# Nanobody mutations against a bacterial CBS domain-containing protein

Target, a bacterial CBS domain-containing protein: MKVKDVMLEEIPKLSRNDGLLKAVGLFSSFDLDIIPVVDEDNNYIGVVRKRDLIWPFLSFLEEDTERGISVVMDYPSIYLIDDVMEWDYPSVEGEKDIATAIGMMEAESLEAIPVVEEGRLIGILTNSIILNLFFPETPS

Starting nanobody, numbered sequentially along its chain: QVQLVESGGGLVQPRGSLRLSCAASGFTSSILLVSWYRQAPGKEREMVSTILIENGRTNYSDSVKGRFTISRDNAKNTVYLHMNSLKPEDTAVYYCNAVTFSSDPWGQGTQVTVSS

The predicted pose of the binder on its target:
């Protein structure tokens, strides 16, 4: 069983020149902990982690006594994906066996890993996908 | 399927104003966010502004902050870019982009030219 046989293929992706609000919107809409970053040719170059976006937001939050917490923000130092992305995040080739990919994710404590083919992004493998392989909801 | 069509580009004098429109058709209820990008000759495409459809939150690049405003009209399935205080460096092809659960379609682009 190859990684490419089970991976999630239709995933959101980001570019270095995207704004952080786009990443926030994608994380709120997709059930993913990371979003891959690609160049103009779809080469995989890194990720943005959901948790890495939370810390910068806390610096810019303001409590509004009428509406609770509100965002009164200027991101002068953190406003592009390029400023927050992780360049050295592991990836796995789509031709690898699932067991190899699980071993990589465990060794690096990853809940998801980008899947590549000759350096180009082709999907993502997540812990949720792996669990569904072993514990399918509908065995038929 | 979602299709996007930009309009409203043209030739304008410095300090002038334009309003760009990004009209969406097809499965528009699937749209999660809309962004404007621009690309000047010989340069990489760059983000200009983003709007999240669910909650109306907006973001701007530093180069346009305070001059441009993104807004939407949900009844018309249209996102606008209101461009004020235009400068020659704003000259570019402006593209709208949407992200849906299954795709991220682009419009064809509209040319904005600010005379120097």

All structures and binding outcomes here are computed predictions, untested by experiment.

## The loops facing the target helix

Round 1. If the T58V variant were made, would it be expected to lose grip on the target?

Prediction: No, its grip stays about the same, and the starting design remains the incumbent. Threonine and valine at this CDR2 position both only graze target Leu21. Binder Tyr37 loses its hydrogen bond to target Lys22, and binder Phe101 its contact with target Ser29, at no evident cost.

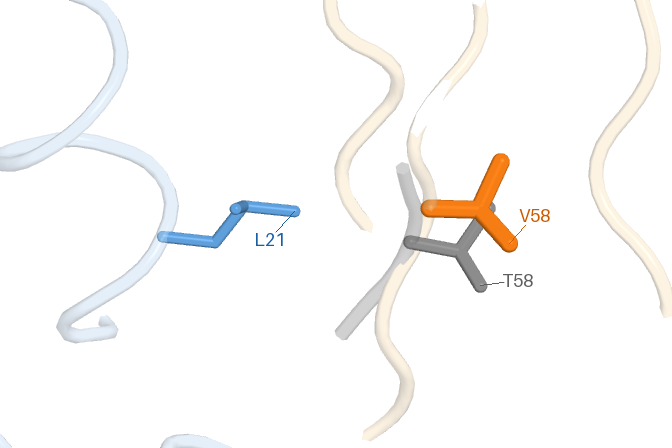
T58V beside target Leu21, with the old side chain gray, the new one orange and target residues blue. In every panel, a dashed line is a polar contact in that particular model; only those that persist from model to model count as bonds in the text.

Round 2. How does predicted affinity change with L32K/L52F/F101P?

Prediction: It falls sharply. In the incumbent, binder Leu32 and Phe101 rest against target Ser29 and Phe30, and binder Leu52 against target Leu21 and Gly25. The variant cannot be placed reliably. Added charge, extra bulk or a constrained backbone could each be responsible.

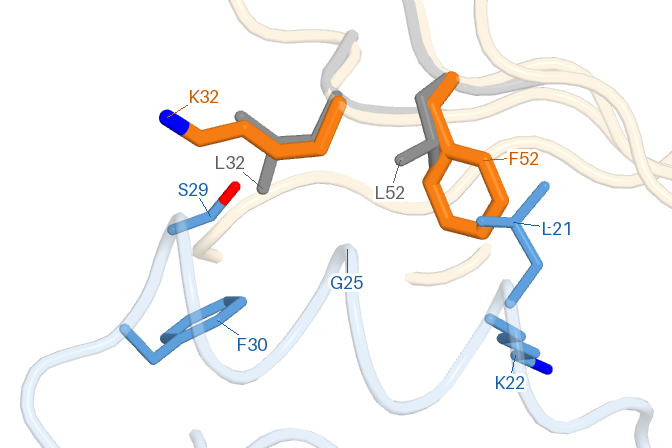
L52F and L32K overlaid on the incumbent's pose, with target Leu21, Lys22, Gly25, Ser29 and Phe30.

Round 3. True or false: F101V would cost the binder some predicted binding.

Prediction: True, binding is lost. The ring of binder Phe101, in CDR3, lies against target Ser29 and Phe30, whereas valine leaves the pose uncertain. The shorter side chain probably cannot cover that patch.

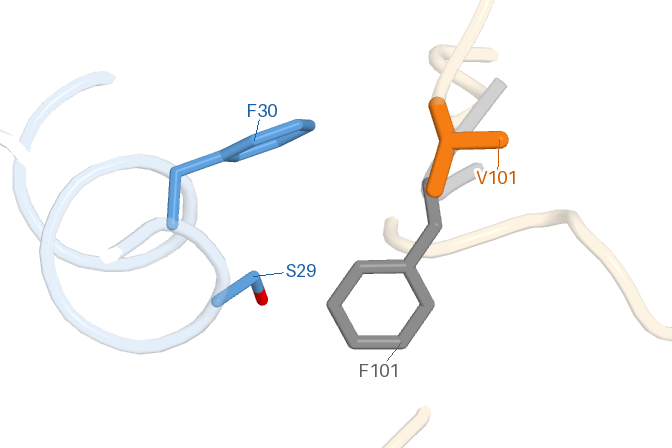
F101V with target Ser29 and Phe30.

Round 4. Up, down or flat: how does R57G affect modelled binding?

Prediction: Down. Binder Arg57, in CDR2, leans on target Leu21, and no dependable pose emerges with glycine. Removing the side chain may both uncover the leucine and loosen the loop.

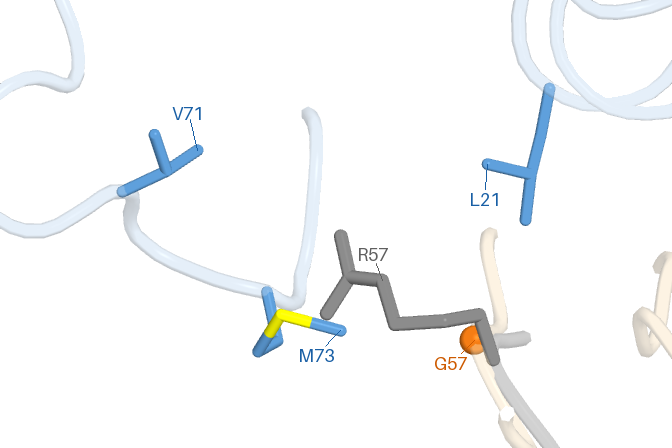
R57G with target Leu21, Val71 and Met73.

## CDR3 and the edge of CDR2

Round 5. Would an N97L variant be expected to lose grip?

Prediction: Yes, its grip loosens greatly. Binder Asn97, in CDR3, lightly touches target Lys22, and the leucine variant has no convincing placement. A polar amide plausibly suits the neighboring charge better than a hydrocarbon does.

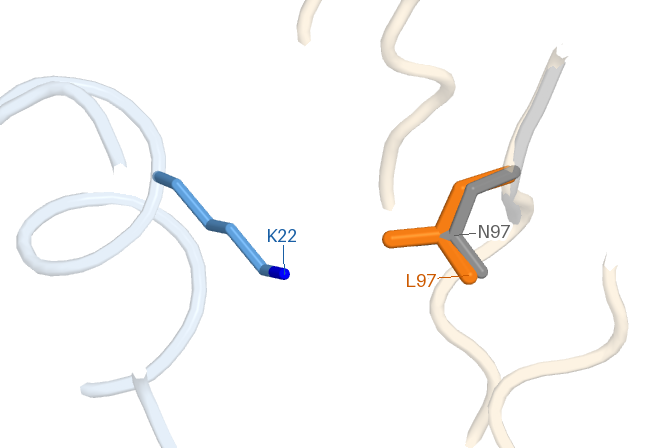
N97L overlaid on the incumbent's pose, with target Lys22.

Round 6. What happens to predicted affinity with T58Y?

Prediction: It holds about steady, and the incumbent stays. Tyrosine, like threonine, only skims target Leu21, while binder Phe101 loses its contact with target Ser29. Tolerance of both valine and tyrosine suggests that position 58 is peripheral.

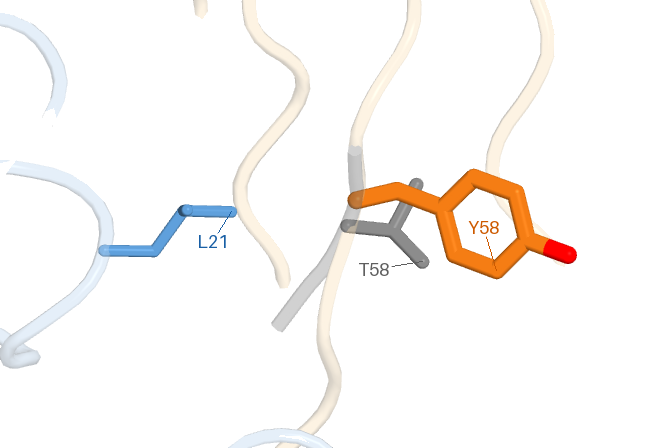
T58Y with target Leu21.

Round 7. True or false: V99A would cost some computed binding.

Prediction: False; it gains binding and becomes the incumbent. Binder Val99, in CDR3, presses on target Leu26, which alanine hardly reaches. Binder Tyr37 and Glu44 lose hydrogen bonds to target Lys22 and Asn17, respectively, and binder Phe101 slips off target Ser29. These losses do not explain the gain, though a smaller residue might ease crowding.

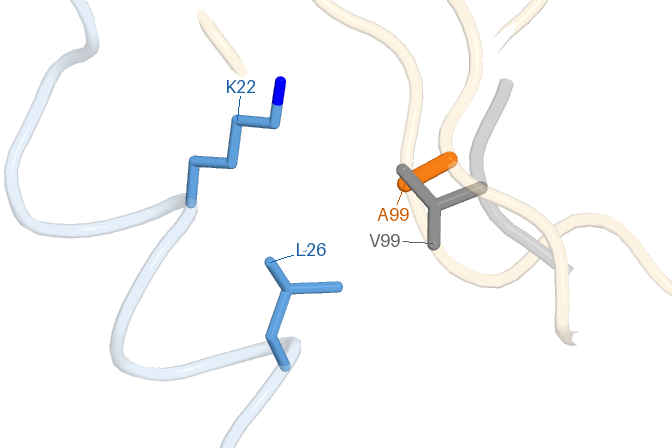
V99A with target Lys22 and Leu26.

Round 8. Up, down or flat: where does D104Q send predicted binding?

Prediction: Far down. Binder Asp104, in CDR3, has no consistent target contact, yet glutamine leaves the complex without a trustworthy pose. The contacts offer no explanation.

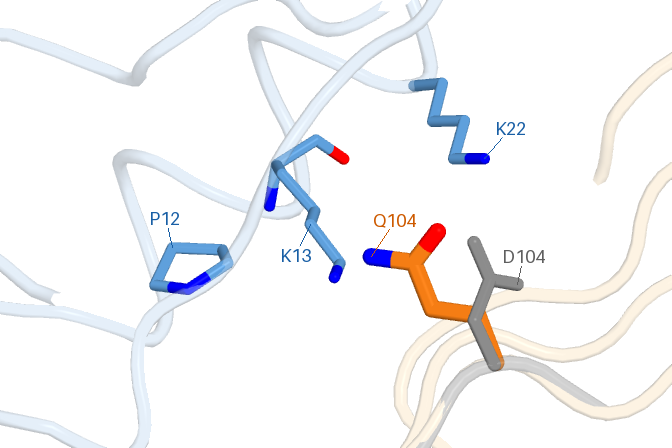
D104Q overlaid on the incumbent's pose, with target Pro12, Lys13 and Lys22.

Round 9. If R57Y were made, would the modelled grip loosen?

Prediction: No, it stays about the same, and the mutation is not kept. Arginine rests on target Leu21, while tyrosine rests on target Met73. One nonpolar contact seems to replace another, which glycine cannot offer.

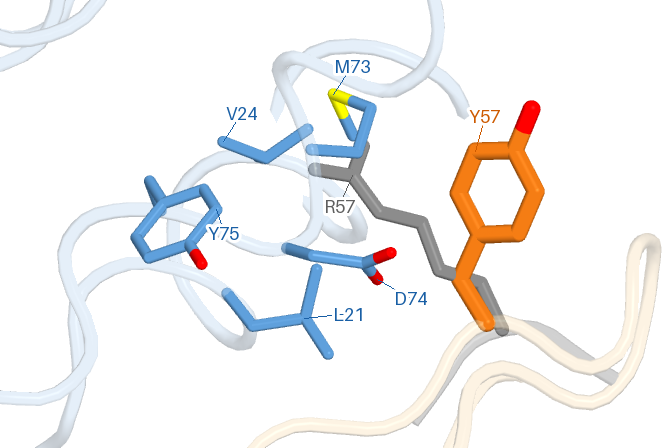
R57Y with target Leu21, Val24, Met73, Asp74 and Tyr75.

Round 10. How does predicted affinity respond to T100G?

Prediction: It holds roughly steady, leaving the incumbent in place. Either residue at this CDR3 position only brushes target Phe30, so the threonine side chain appears dispensable. Binder Phe101 regains contact with target Ser29 without clear benefit.

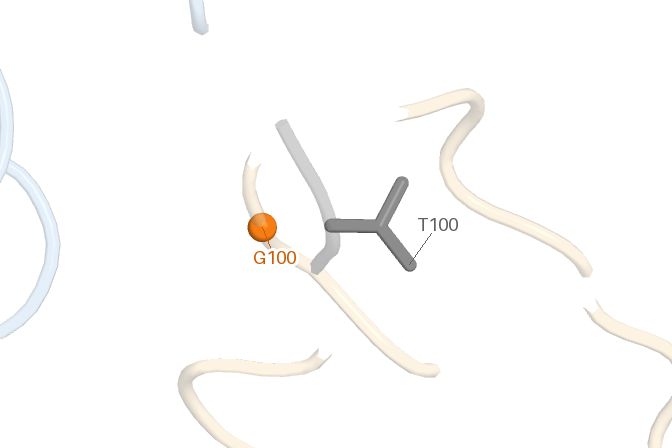
T100G, with no target residue close enough to be drawn.

## Around target Leu21 and Lys13

Round 11. True or false: L52N would cost some predicted binding.

Prediction: True, much of it is lost. Binder Leu52, in CDR2, covers target Leu21 and Gly25, and asparagine yields no reliable pose. Glycine leaves a shallow hollow on a helix, which a nonpolar side chain probably fills better than an amide.

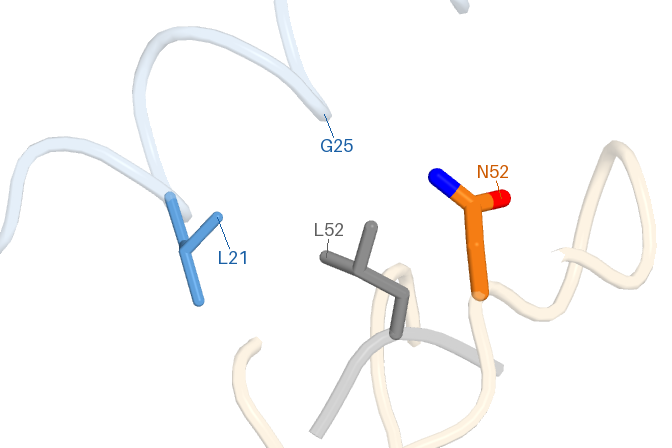
L52N with target Leu21 and Gly25.

Round 12. Up, down or flat: how does L52P affect computed binding?

Prediction: Steeply down. Leucine's fit against target Leu21 and Gly25 gives way to an uncertain placement. Proline is nonpolar, but it has less reach and may distort the CDR2 backbone.

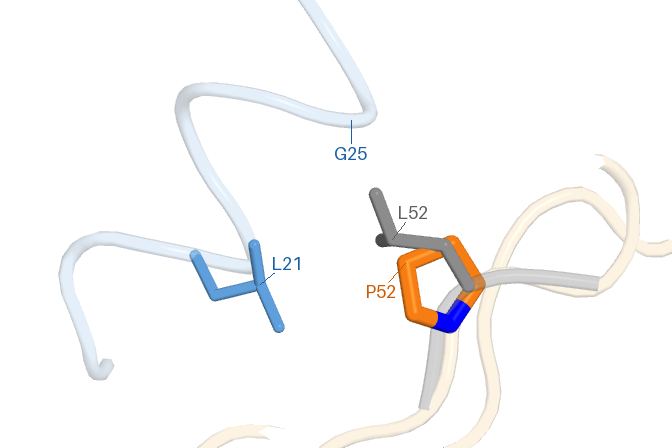
L52P overlaid on the incumbent's pose, with target Leu21 and Gly25.

Round 13. Would an N59D variant be expected to lose grip?

Prediction: No, its grip tightens, and N59D joins V99A in the incumbent. Asparagine and aspartate at this CDR2 position both sit against target Leu21, so the contacts do not explain the improvement. The negative charge may help, although no new salt bridge appears.

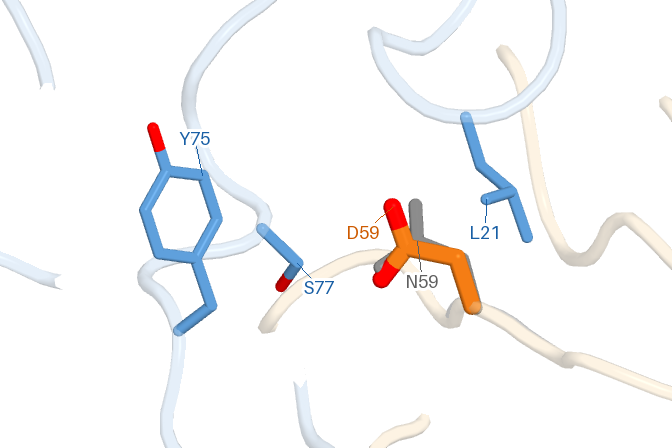
N59D with target Leu21, Tyr75 and Ser77.

Round 14. What change in predicted affinity follows R57M/T58S/D104Q?

Prediction: It rises, and all three mutations enter the incumbent. Binder Met57 keeps arginine's contact with target Leu21, which Ser58, like threonine, only grazes. Binder Asp104 by now lightly touches target Lys13, and Gln104 forms a hydrogen bond to that residue's backbone. Target Lys22 regains its hydrogen bond with binder Tyr37 and gains packing from binder Thr50, while binder Phe101 eases off target Phe30.

No single mutation can take the credit. D104Q alone is very damaging in round 8, so its effect apparently depends on the surrounding sequence.

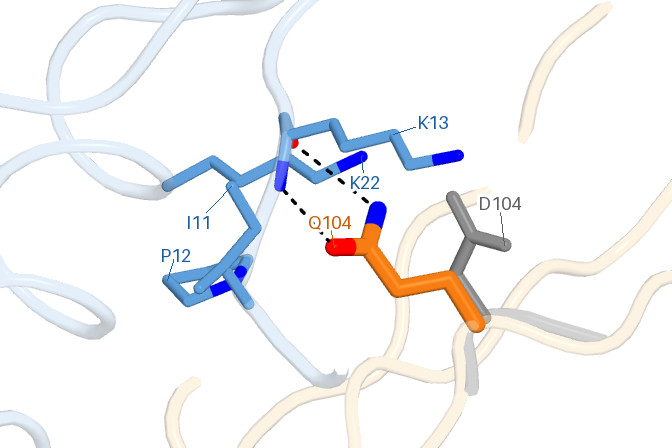
D104Q with target Ile11, Pro12, Lys13 and Lys22.

## The patch at target Ser29 and Phe30

Round 15. True or false: L32G would cost some modelled binding.

Prediction: True, and the loss is large. Binder Leu32, in CDR1, nestles against target Ser29 and Phe30, whereas glycine scarcely reaches Ser29. Binder Leu33 and Thr50 also leave target Lys22, binder Arg45 loses its backbone hydrogen bond to target Asn17, and binder Glu44 approaches the like-charged target Glu40. The leucine may therefore help seat the whole nanobody.

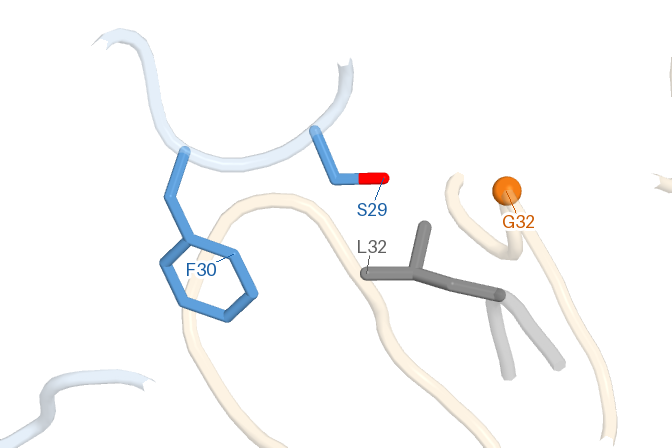
L32G with target Ser29 and Phe30.

Round 16. Up, down or flat: how does L32P/T50I/F101W affect predicted binding?

Prediction: Far down. In the incumbent, binder Leu32 covers target Ser29 and Phe30, binder Thr50 meets target Lys22, and binder Phe101 only skims target Glu10, Ser29 and Phe30. The variant has no credible pose. Losing Leu32 is a plausible cause given round 15, but the three effects cannot be separated.

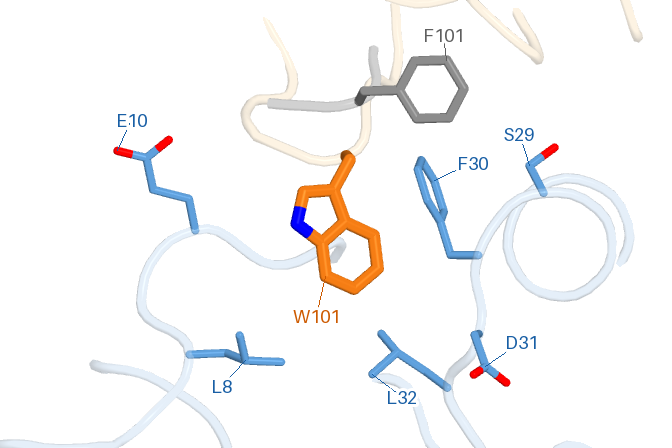
F101W with target residues including Glu10, Ser29 and Phe30.

## The whole interface

The best design carries R57M/T58S/N59D/V99A/D104Q. Its interface is modelled with confidence, and its predicted binding is far better than that of the start.

Final sequence: QVQLVESGGGLVQPRGSLRLSCAASGFTSSILLVSWYRQAPGKEREMVSTILIENGMSDYSDSVKGRFTISRDNAKNTVYLHMNSLKPEDTAVYYCNAATFSSQPWGQGTQVTVSS

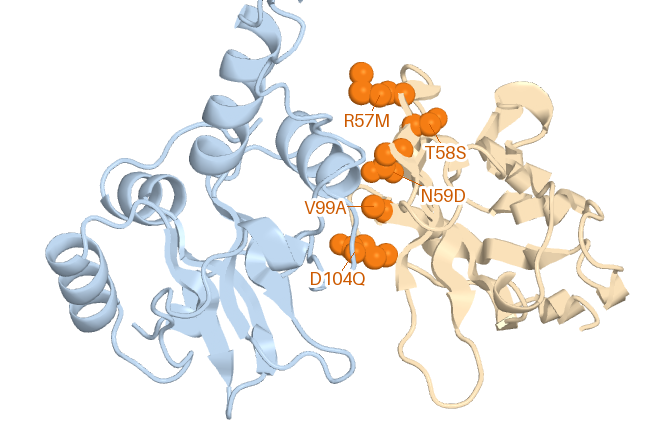
The final complex, with the target pale blue, the binder pale orange and side chains that differ from the start as orange spheres.

The predictions favor nonpolar cover along the target helix. Binder Leu32 lies on target Ser29 and Phe30, binder Leu33 on target Lys22, Gly25 and Leu26, and binder Leu52 on target Leu21 and Gly25. They also favor a long or bulky side chain at binder position 57, a small alanine at 99, and aspartate at 59, which ends up against target Leu21 and Pro76. Binder Met47 adds packing on target Gly19.

Polar partners complete the modelled interface. Binder Tyr37 and Asn97 form hydrogen bonds to target Lys22, with binder Thr50 alongside. Further hydrogen bonds join binder Tyr37 to target Asp18, the backbone of binder Arg45 to target Asn17, and binder Gln104 to the backbone of target Lys13, although that glutamine is favored only in combination.

Binder positions 58 and 100 tolerate the substitutions tried. The predictions argue against glycine at 32 or 57, asparagine or proline at 52, leucine at 97 and valine at 101.